The target is a YbaK/aminoacyl-tRNA synthetase-associated domain-containing protein from Pseudomonadota. The site is mostly loops, flanked by a short stretch of helix and a bit of strand.

Target sequence: MDIMARLADWHITPPLIEHPPLHSCDDADRLLVDRPGTRLKNLFLRDNYGRKHALLLTPPNKQVDLKALSRQQGWSRLGFASAERLDRYLGVAPGHVSVLALVNDAQQQVELWLDEDLQDGDNFHCHPLRNTATVLLSRADLQRFTEQTGHTPVWLPVPSF

Starting minibinder, 63 residues: MTIAELVKKYFGKDVKSIKKGYKNGKKYRAVYDKNDKLIYVEIFDDDDDFAYPYISEEEFEKR

Computed backbone of the complex, before any changes:
Amino acid sequence: MDIMARLADWHITPPLIEHPPLHSCDDADRLLVDRPGTRLKNLFLRDNYGRKHALLLTPPNKQVDLKALSRQQGWSRLGFASAERLDRYLGVAPGHVSVLALVNDAQQQVELWLDEDLQDGDNFHCHPLRNTATVLLSRADLQRFTEQTGHTPVWLPVPSF
Amino acid sequence: MTIAELVKKYFGKDVKSIKKGYKNGKKYRAVYDKNDKLIYVEIFDDDDDFAYPYISEEEFEKR
């Protein structure tokens, strides 16, 4: 599936920036520092039994306390999902995770969790399912996207170390 | 799906080697292409069976 074509069908046409592969937040700082917008870290999480999954968006420098987050959300102990689960549920590989991968979760098996520290953010830096480009997804377009995919965002405080 | 199949699907590459070990007290599994360049790495939290924080190639190589 061409994610940019799907977004265009939903009247979502964000600016797209082509760049060399980004392998770290430091790479993003070097290549995208003069671009407006809000940088994101994407964490694909599962409960201890592998039955529930969440995509968590946070500021890039936050050190998430997964044990505290598990307790807060009433889930069994959270862990990061494997590359197999990334492929199965989000149709992406490690390093290619973005909120746009929710387009592949047609059965809404993945909950979308948004760090409340992002509440004043806009023009979110999202990979269009590859790490050689970044789109600047406006807050309104993010809302339109999640409405189209059927993922009601859960805004929550994200405990950190 | 095997790691080789996943890598071919998403990266268009063949896997040369898979390295397992410990880094900073955490288990990891790193997958390399034919040029010995890191394709991706999975890091396992000691408190869980599986943990995958995305760690960039640069961050993993800095050690």

On the target, the helix supplies A83, E84, R85 and D87, the strand supplies R46 and D47, and the loops supply H23, N48, R77 to S82, and G91 to H96. All structures and binding outcomes here are computational estimates, and none has been measured. Each design makes swaps in the binder and is compared with the best so far, the incumbent.

The first swap is Y52A, on the binder's fourth strand, where the tyrosine lies against target F80. Taken alone, this variant may well bind as tightly as the incumbent, which stays. The alanine only grazes F80, while binder Y54 gains a hydrogen bond to target H23. The tyrosine ring seems dispensable in this background.

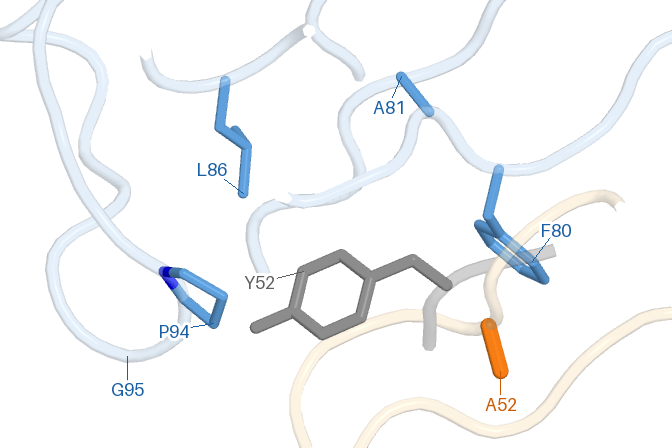
Y52A near target F80, A81 and P94, with the old side chain gray, the new one orange and the target's residues blue. Each close-up shows one of several predicted models, with close polar atoms joined by dashes; the text goes by what most predictions agree on, which may be fewer bonds.

Next is F50Y, at a loop phenylalanine that rests on target R46. Honestly, the prediction looks like a wash, and F50 stays. The tyrosine also reaches target N48 and G79 and hydrogen-bonds to N48. Those bonds may merely repay the cost of taking a hydroxyl out of water.

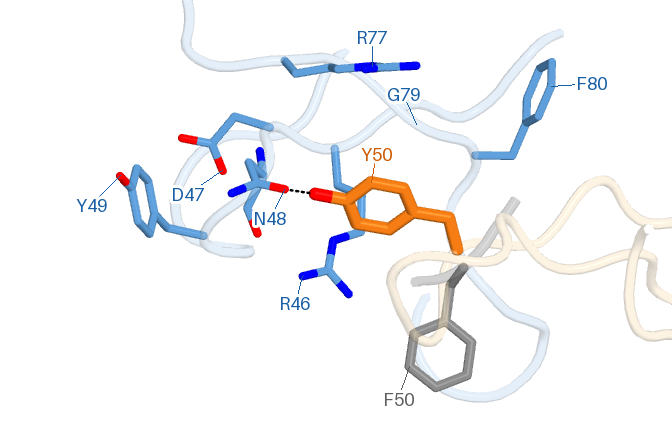
F50Y with target R46, D47, N48, R77 and G79.

Y40F removes the hydroxyl from a third-strand ring that touches target A83 and P94. Introduced into this binder, it is a predicted improvement and makes the new incumbent. The phenylalanine keeps the same partners, and binder D47 gains a salt bridge to target R77. Alanine and proline side chains offer a hydroxyl no partner, so a plain ring probably suits them better.

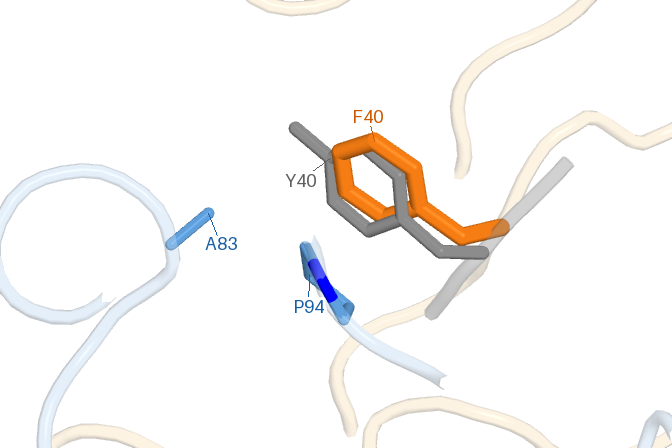
Y40F beside target A83 and P94.

Y52R and I55F come together. In the incumbent, Y52 has no consistent partner, and loop residue I55 just brushes target H23. The variant's modelled binding outperforms the incumbent's, so both swaps carry forward. R52 lies against target F80, and F55 covers target H23, P94 and G95, though the new salt bridge to R77 is lost. Arginine can stack on an aromatic ring, and phenylalanine fits well over proline and glycine, so either swap could be responsible.

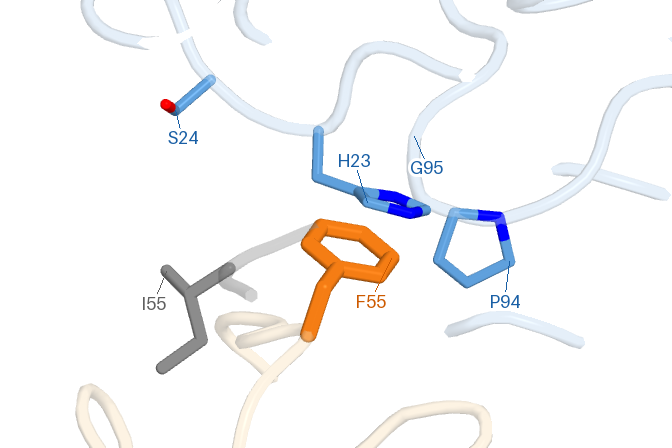
I55F with target H23, S24, P94 and G95.

The next design pairs F11Y with A51I. F11, in the first helix, touches target A93. A51, on the fourth strand, makes a backbone-to-backbone hydrogen bond with target F80 and sits against S82. Taken as a pair, these swaps may well leave the binder holding far less tightly, and neither is kept. Y11 adds a hydrogen bond to the backbone of target P94, but I51 loses the backbone bond to F80. Binder F50 takes that bond over and leaves target R46, D47 and N48. A branched side chain may be pushing the strand out of place, although the pair cannot prove it.

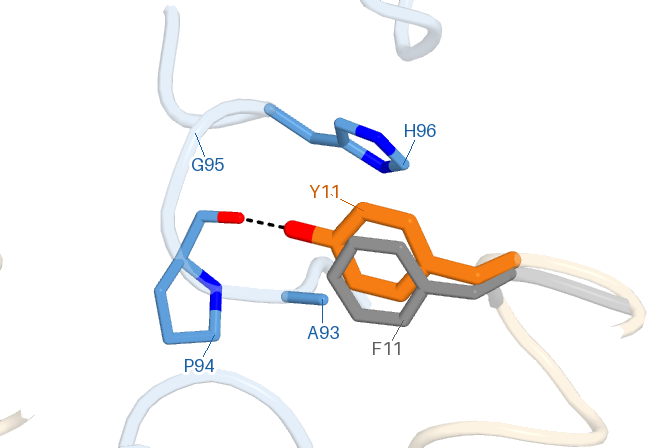
F11Y with target A93 through H96.

M1N and F11N replace the methionine touching target D87 and the ring touching target A93. Honestly, this mutant looks like a big step backward in the prediction, and it is dropped. N1 only skims target E84 and D87, while N11 trades A93 for a hydrogen bond to H96. Binder L6 also slips off target A83. Small polar side chains probably cannot replace the lost nonpolar surface.

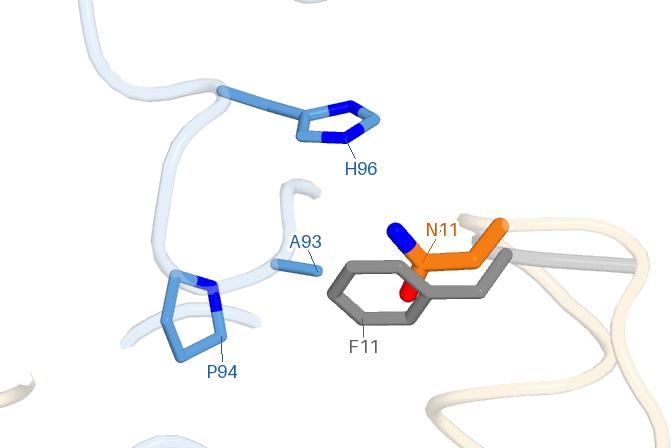
F11N with target A93, P94 and H96.

R29K, F40Y and F55W arrive together. R29 forms a salt bridge with target E84, F40 touches target A83 and P94, and F55 covers target H23, P94 and G95. Introduced into this binder, the trio is a major predicted setback and is discarded. The model cannot place the binder reliably, so there are no new contacts to interpret. F40Y undoes an earlier gain, but the shorter lysine or bulkier tryptophan could matter too.

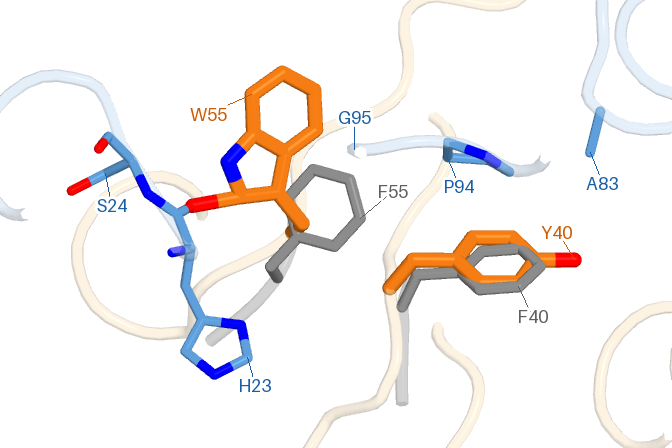
F55W and F40Y with target H23, S24, A83, P94 and G95.

A51P changes the alanine that bonds to the backbone of target F80 and touches S82. The variant's computed binding badly underperforms the incumbent's, so A51 stays. Proline touches target A81 and S82, but the bond to F80 is gone. With no amide hydrogen and a constrained backbone, proline is probably ill suited to this strand-like pairing.

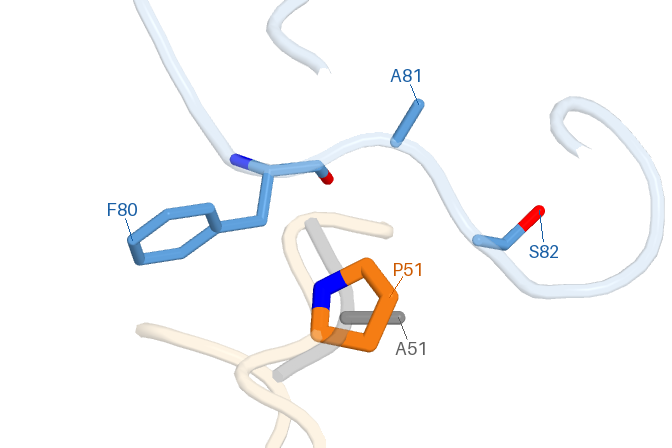
A51P against target F80, A81 and S82.

Now take F11Y, D47P and R63Q. F11 touches target A93, while binder D47 and R63, both in loops, have no lasting target contact. Taken as a set, this variant may well bind far more tightly, and it becomes the incumbent. Y11 touches target A93 and H96 and hydrogen-bonds to the backbone of P94. P47 meets target N48, and Q63 stays clear of the interface. Binder L6 also reaches target A93, and the backbone of binder D46 bonds to target R77. The hydroxyl may anchor the helix while the proline stiffens its loop, but no swap is isolated. Since F11Y works in this company, A51I looks the likelier culprit in their earlier pairing.

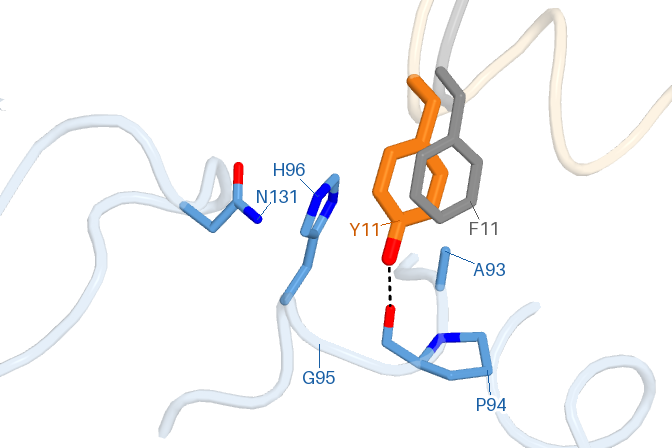
F11Y with target A93 through H96 and N131.

L6W and R52Y put aromatics in place of the first-helix leucine touching target A83, D87 and A93 and the arginine on target F80. Honestly, the modelled result looks like a long step backward, and both are left behind. Y52 still touches F80. W6 reaches target P94, but binder F40 loses P94 and binder M1 loses D87. The tryptophan may be crowding its neighbours, and losing the arginine may add to the cost.

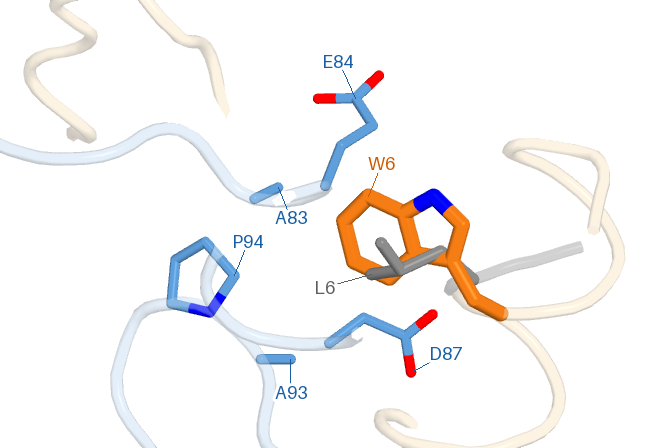
L6W among target A83, E84, D87, A93 and P94.

F50L replaces a ring that by now nestles between target R46 to N48 and R77 to G79. Introduced into this binder, it is a severe predicted setback, so F50 remains. Leucine keeps only R46 and G79. It is hydrophobic too, but apparently lacks the broad, flat face needed to span both segments.

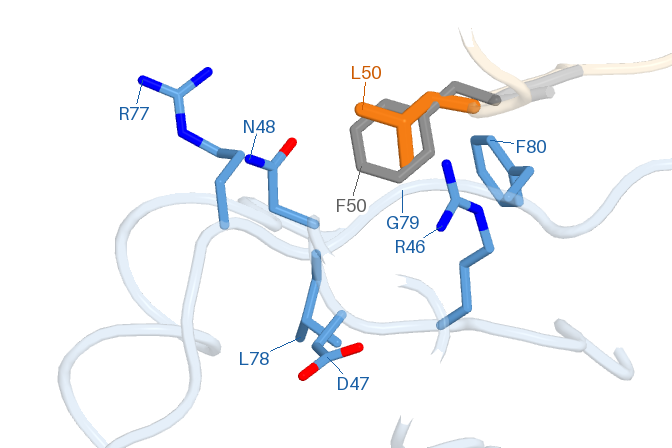
F50L with target R46 to N48 and R77 to F80.

K34E and P53Y change a loop lysine with no regular target partner and a fourth-strand proline that rests on target P94. The variant's predicted binding underperforms the incumbent's, and it is set aside. E34 stays out of contact, while Y53 touches target S82, A83 and P94 and hydrogen-bonds to the A83 backbone. Meanwhile binder E42 loses its own bond to that backbone, and binder F40 loses P94. The tyrosine seems to take its neighbours' places, though a cost from the charge reversal cannot be excluded.

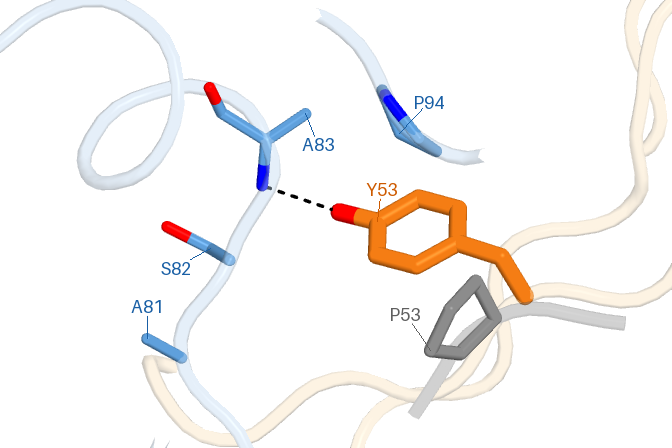
P53Y with target A81, S82, A83 and P94.

R52A trims the arginine lying against target F80. Taken alone, this variant may well bind far less tightly, so R52 stays. The alanine scarcely reaches F80, and binder P53 comes off target P94. Alanine was a neutral replacement for tyrosine in the starting design, so either arginine supplies something tyrosine did not, or the evolved interface leans harder on this position.

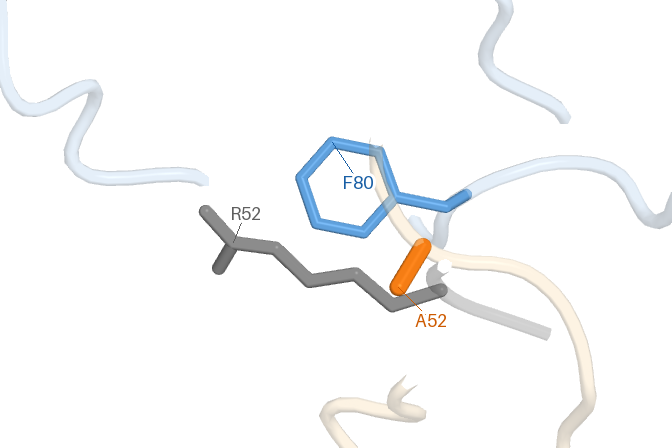
R52A beside target F80.

E42R comes with D45N. E42, on the third strand, hydrogen-bonds to the backbone of target A83 despite sitting near the like charge of target E84. Loop residue D45 lightly brushes target R77. Honestly, the prediction looks like a large step backward, and neither swap survives. No trustworthy bound arrangement emerges, so any explanation is tentative. Arginine might seem a better neighbour for E84, but it cannot accept a hydrogen bond from a backbone amide as glutamate can.

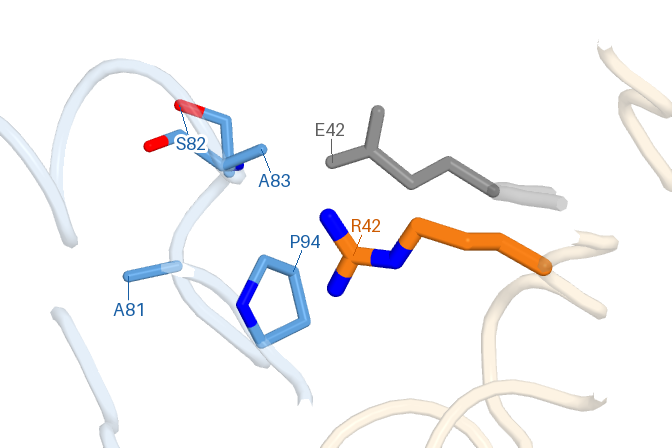
E42R with target A81, S82, A83 and P94.

Y11S, R29Q and F50Y alter the tyrosine on target A93, P94 and H96, the arginine paired with target E84, and the ring between the target's R46 and R77 segments. Introduced into this binder, they are a heavy predicted setback and are not kept. S11 and Q29 both lose their hold on the target, while Y50 keeps most of its neighbours and hydrogen-bonds to target N48 and the R77 backbone. F50Y alone was neutral earlier, which points toward the lost ring and salt bridge, though the background has changed.

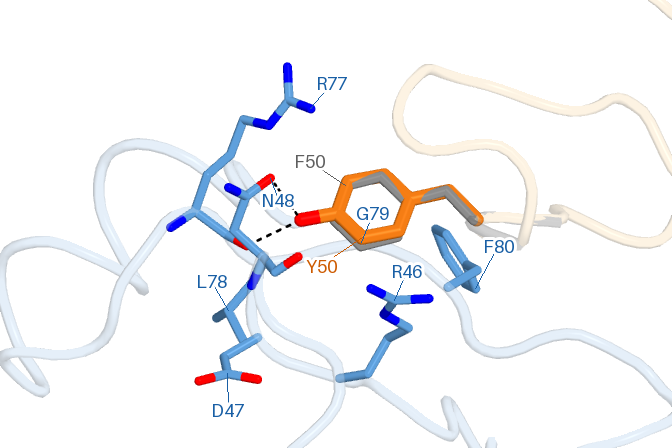
F50Y with target R46 to N48 and R77 to F80.

L6F is combined with F50Y, changing the leucine on target A83, D87 and A93 and that same loop ring. The variant's modelled binding falls far short of the incumbent's, which holds. Y50 again bonds to target N48 and R77. F6 reaches target P94, while binder F40 loses P94 and binder M1 loses D87. Tryptophan at position 6 came with the same losses, suggesting that an aromatic is too bulky there, but Y50 may share the blame.

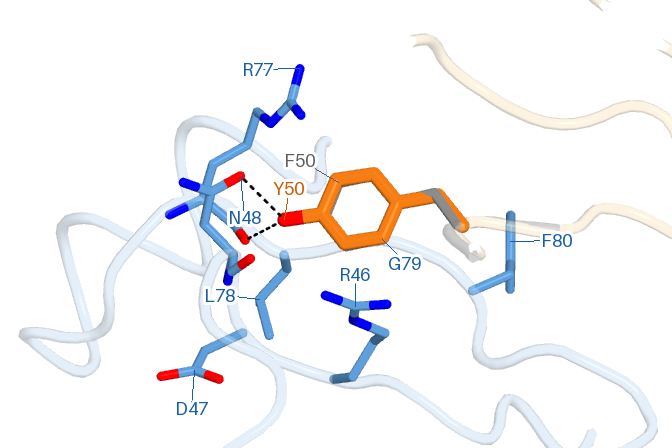
F50Y against target R46, D47, N48, R77 and G79.

A51E and F55L change the alanine paired with target F80 and the ring over target P94 and G95. Taken together, they may well weaken binding greatly, and both are dropped. The model settles on no dependable placement, so contacts cannot explain the result. Glutamate may not fit the close backbone pairing, and leucine may cover the loop less well.

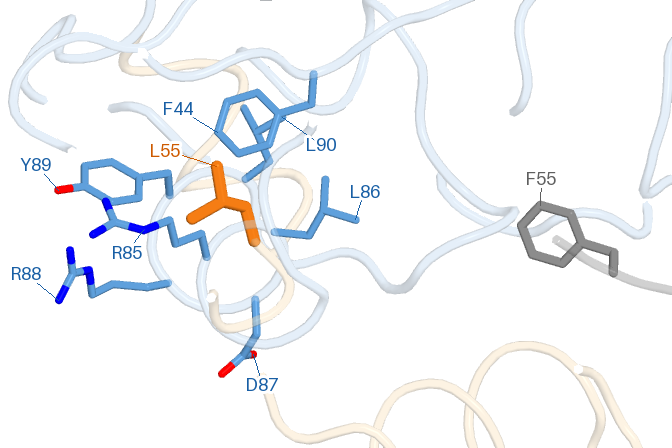
F55L, with the variant overlaid on the earlier design's pose, and target F44 and R85 to L90 drawn.

A51R puts a long, charged side chain where alanine bonds to target F80 and touches S82. Honestly, this looks like a big step backward for predicted binding, and the alanine stays. The binder shifts, leaving R51 only glancing contact with F80. Binder L6, Y11 and D46 lose their contacts with target A93, H96 and R77, respectively. As with the other replacements here, the backbone pairing seems to tolerate little change.

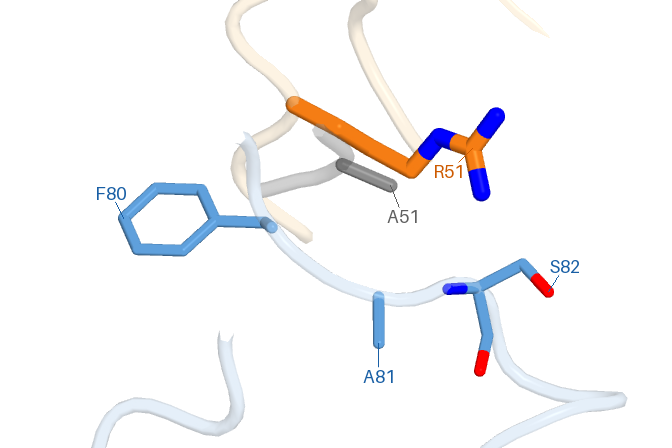
A51R with target F80, A81 and S82, the old binder overlaid on the new pose.

The best design overall carries F11Y, Y40F, D47P, Y52R, I55F and R63Q. It is predicted to bind far better than the starting design, with a confidently modelled interface.

Final sequence: MTIAELVKKYYGKDVKSIKKGYKNGKKYRAVYDKNDKLIFVEIFDDPDDFARPYFSEEEFEKQ

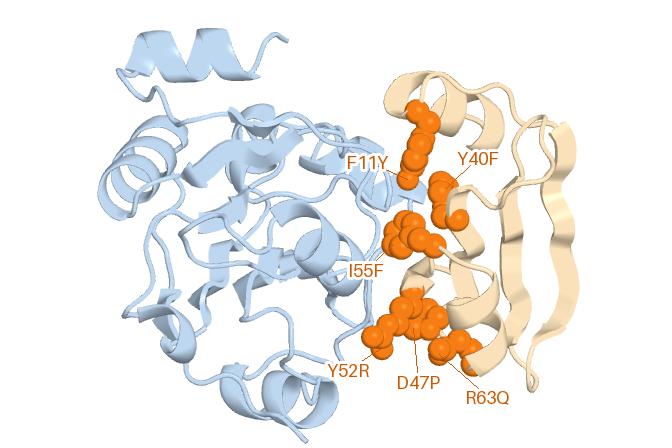
The whole final complex, with the target pale blue, the binder pale orange and the side chains that differ from the start as orange spheres.

For this target, the predictions favor a binder that pairs its backbone with target F80 through a small residue, A51, flanked by the aromatic F50 between the target's R46 and R77 segments and by R52 against F80. They favor nonpolar cover for target P94 from binder F40, P53 and F55, with no hydroxyl at 40. On the first helix, they favor leucine at 6 and tyrosines at 10 and 11 against target D87 and the G91 to H96 loop. The polar contacts to keep are binder E42 with the target's A83 backbone, and the modelled salt bridges from binder K9 to target D87, R29 to E84, and D49 to R46 and R85, though none is tested alone.

The clearest things to avoid are proline or bulk at 51, leucine at 50, and alanine in place of R52. With less certainty, because they come from combined swaps, the predictions also disfavor aromatics at 6 and 53, small polar residues at 11, and a positive charge at 42. Extra contacts are a poor guide here, especially when a bigger side chain gains them by displacing its neighbours.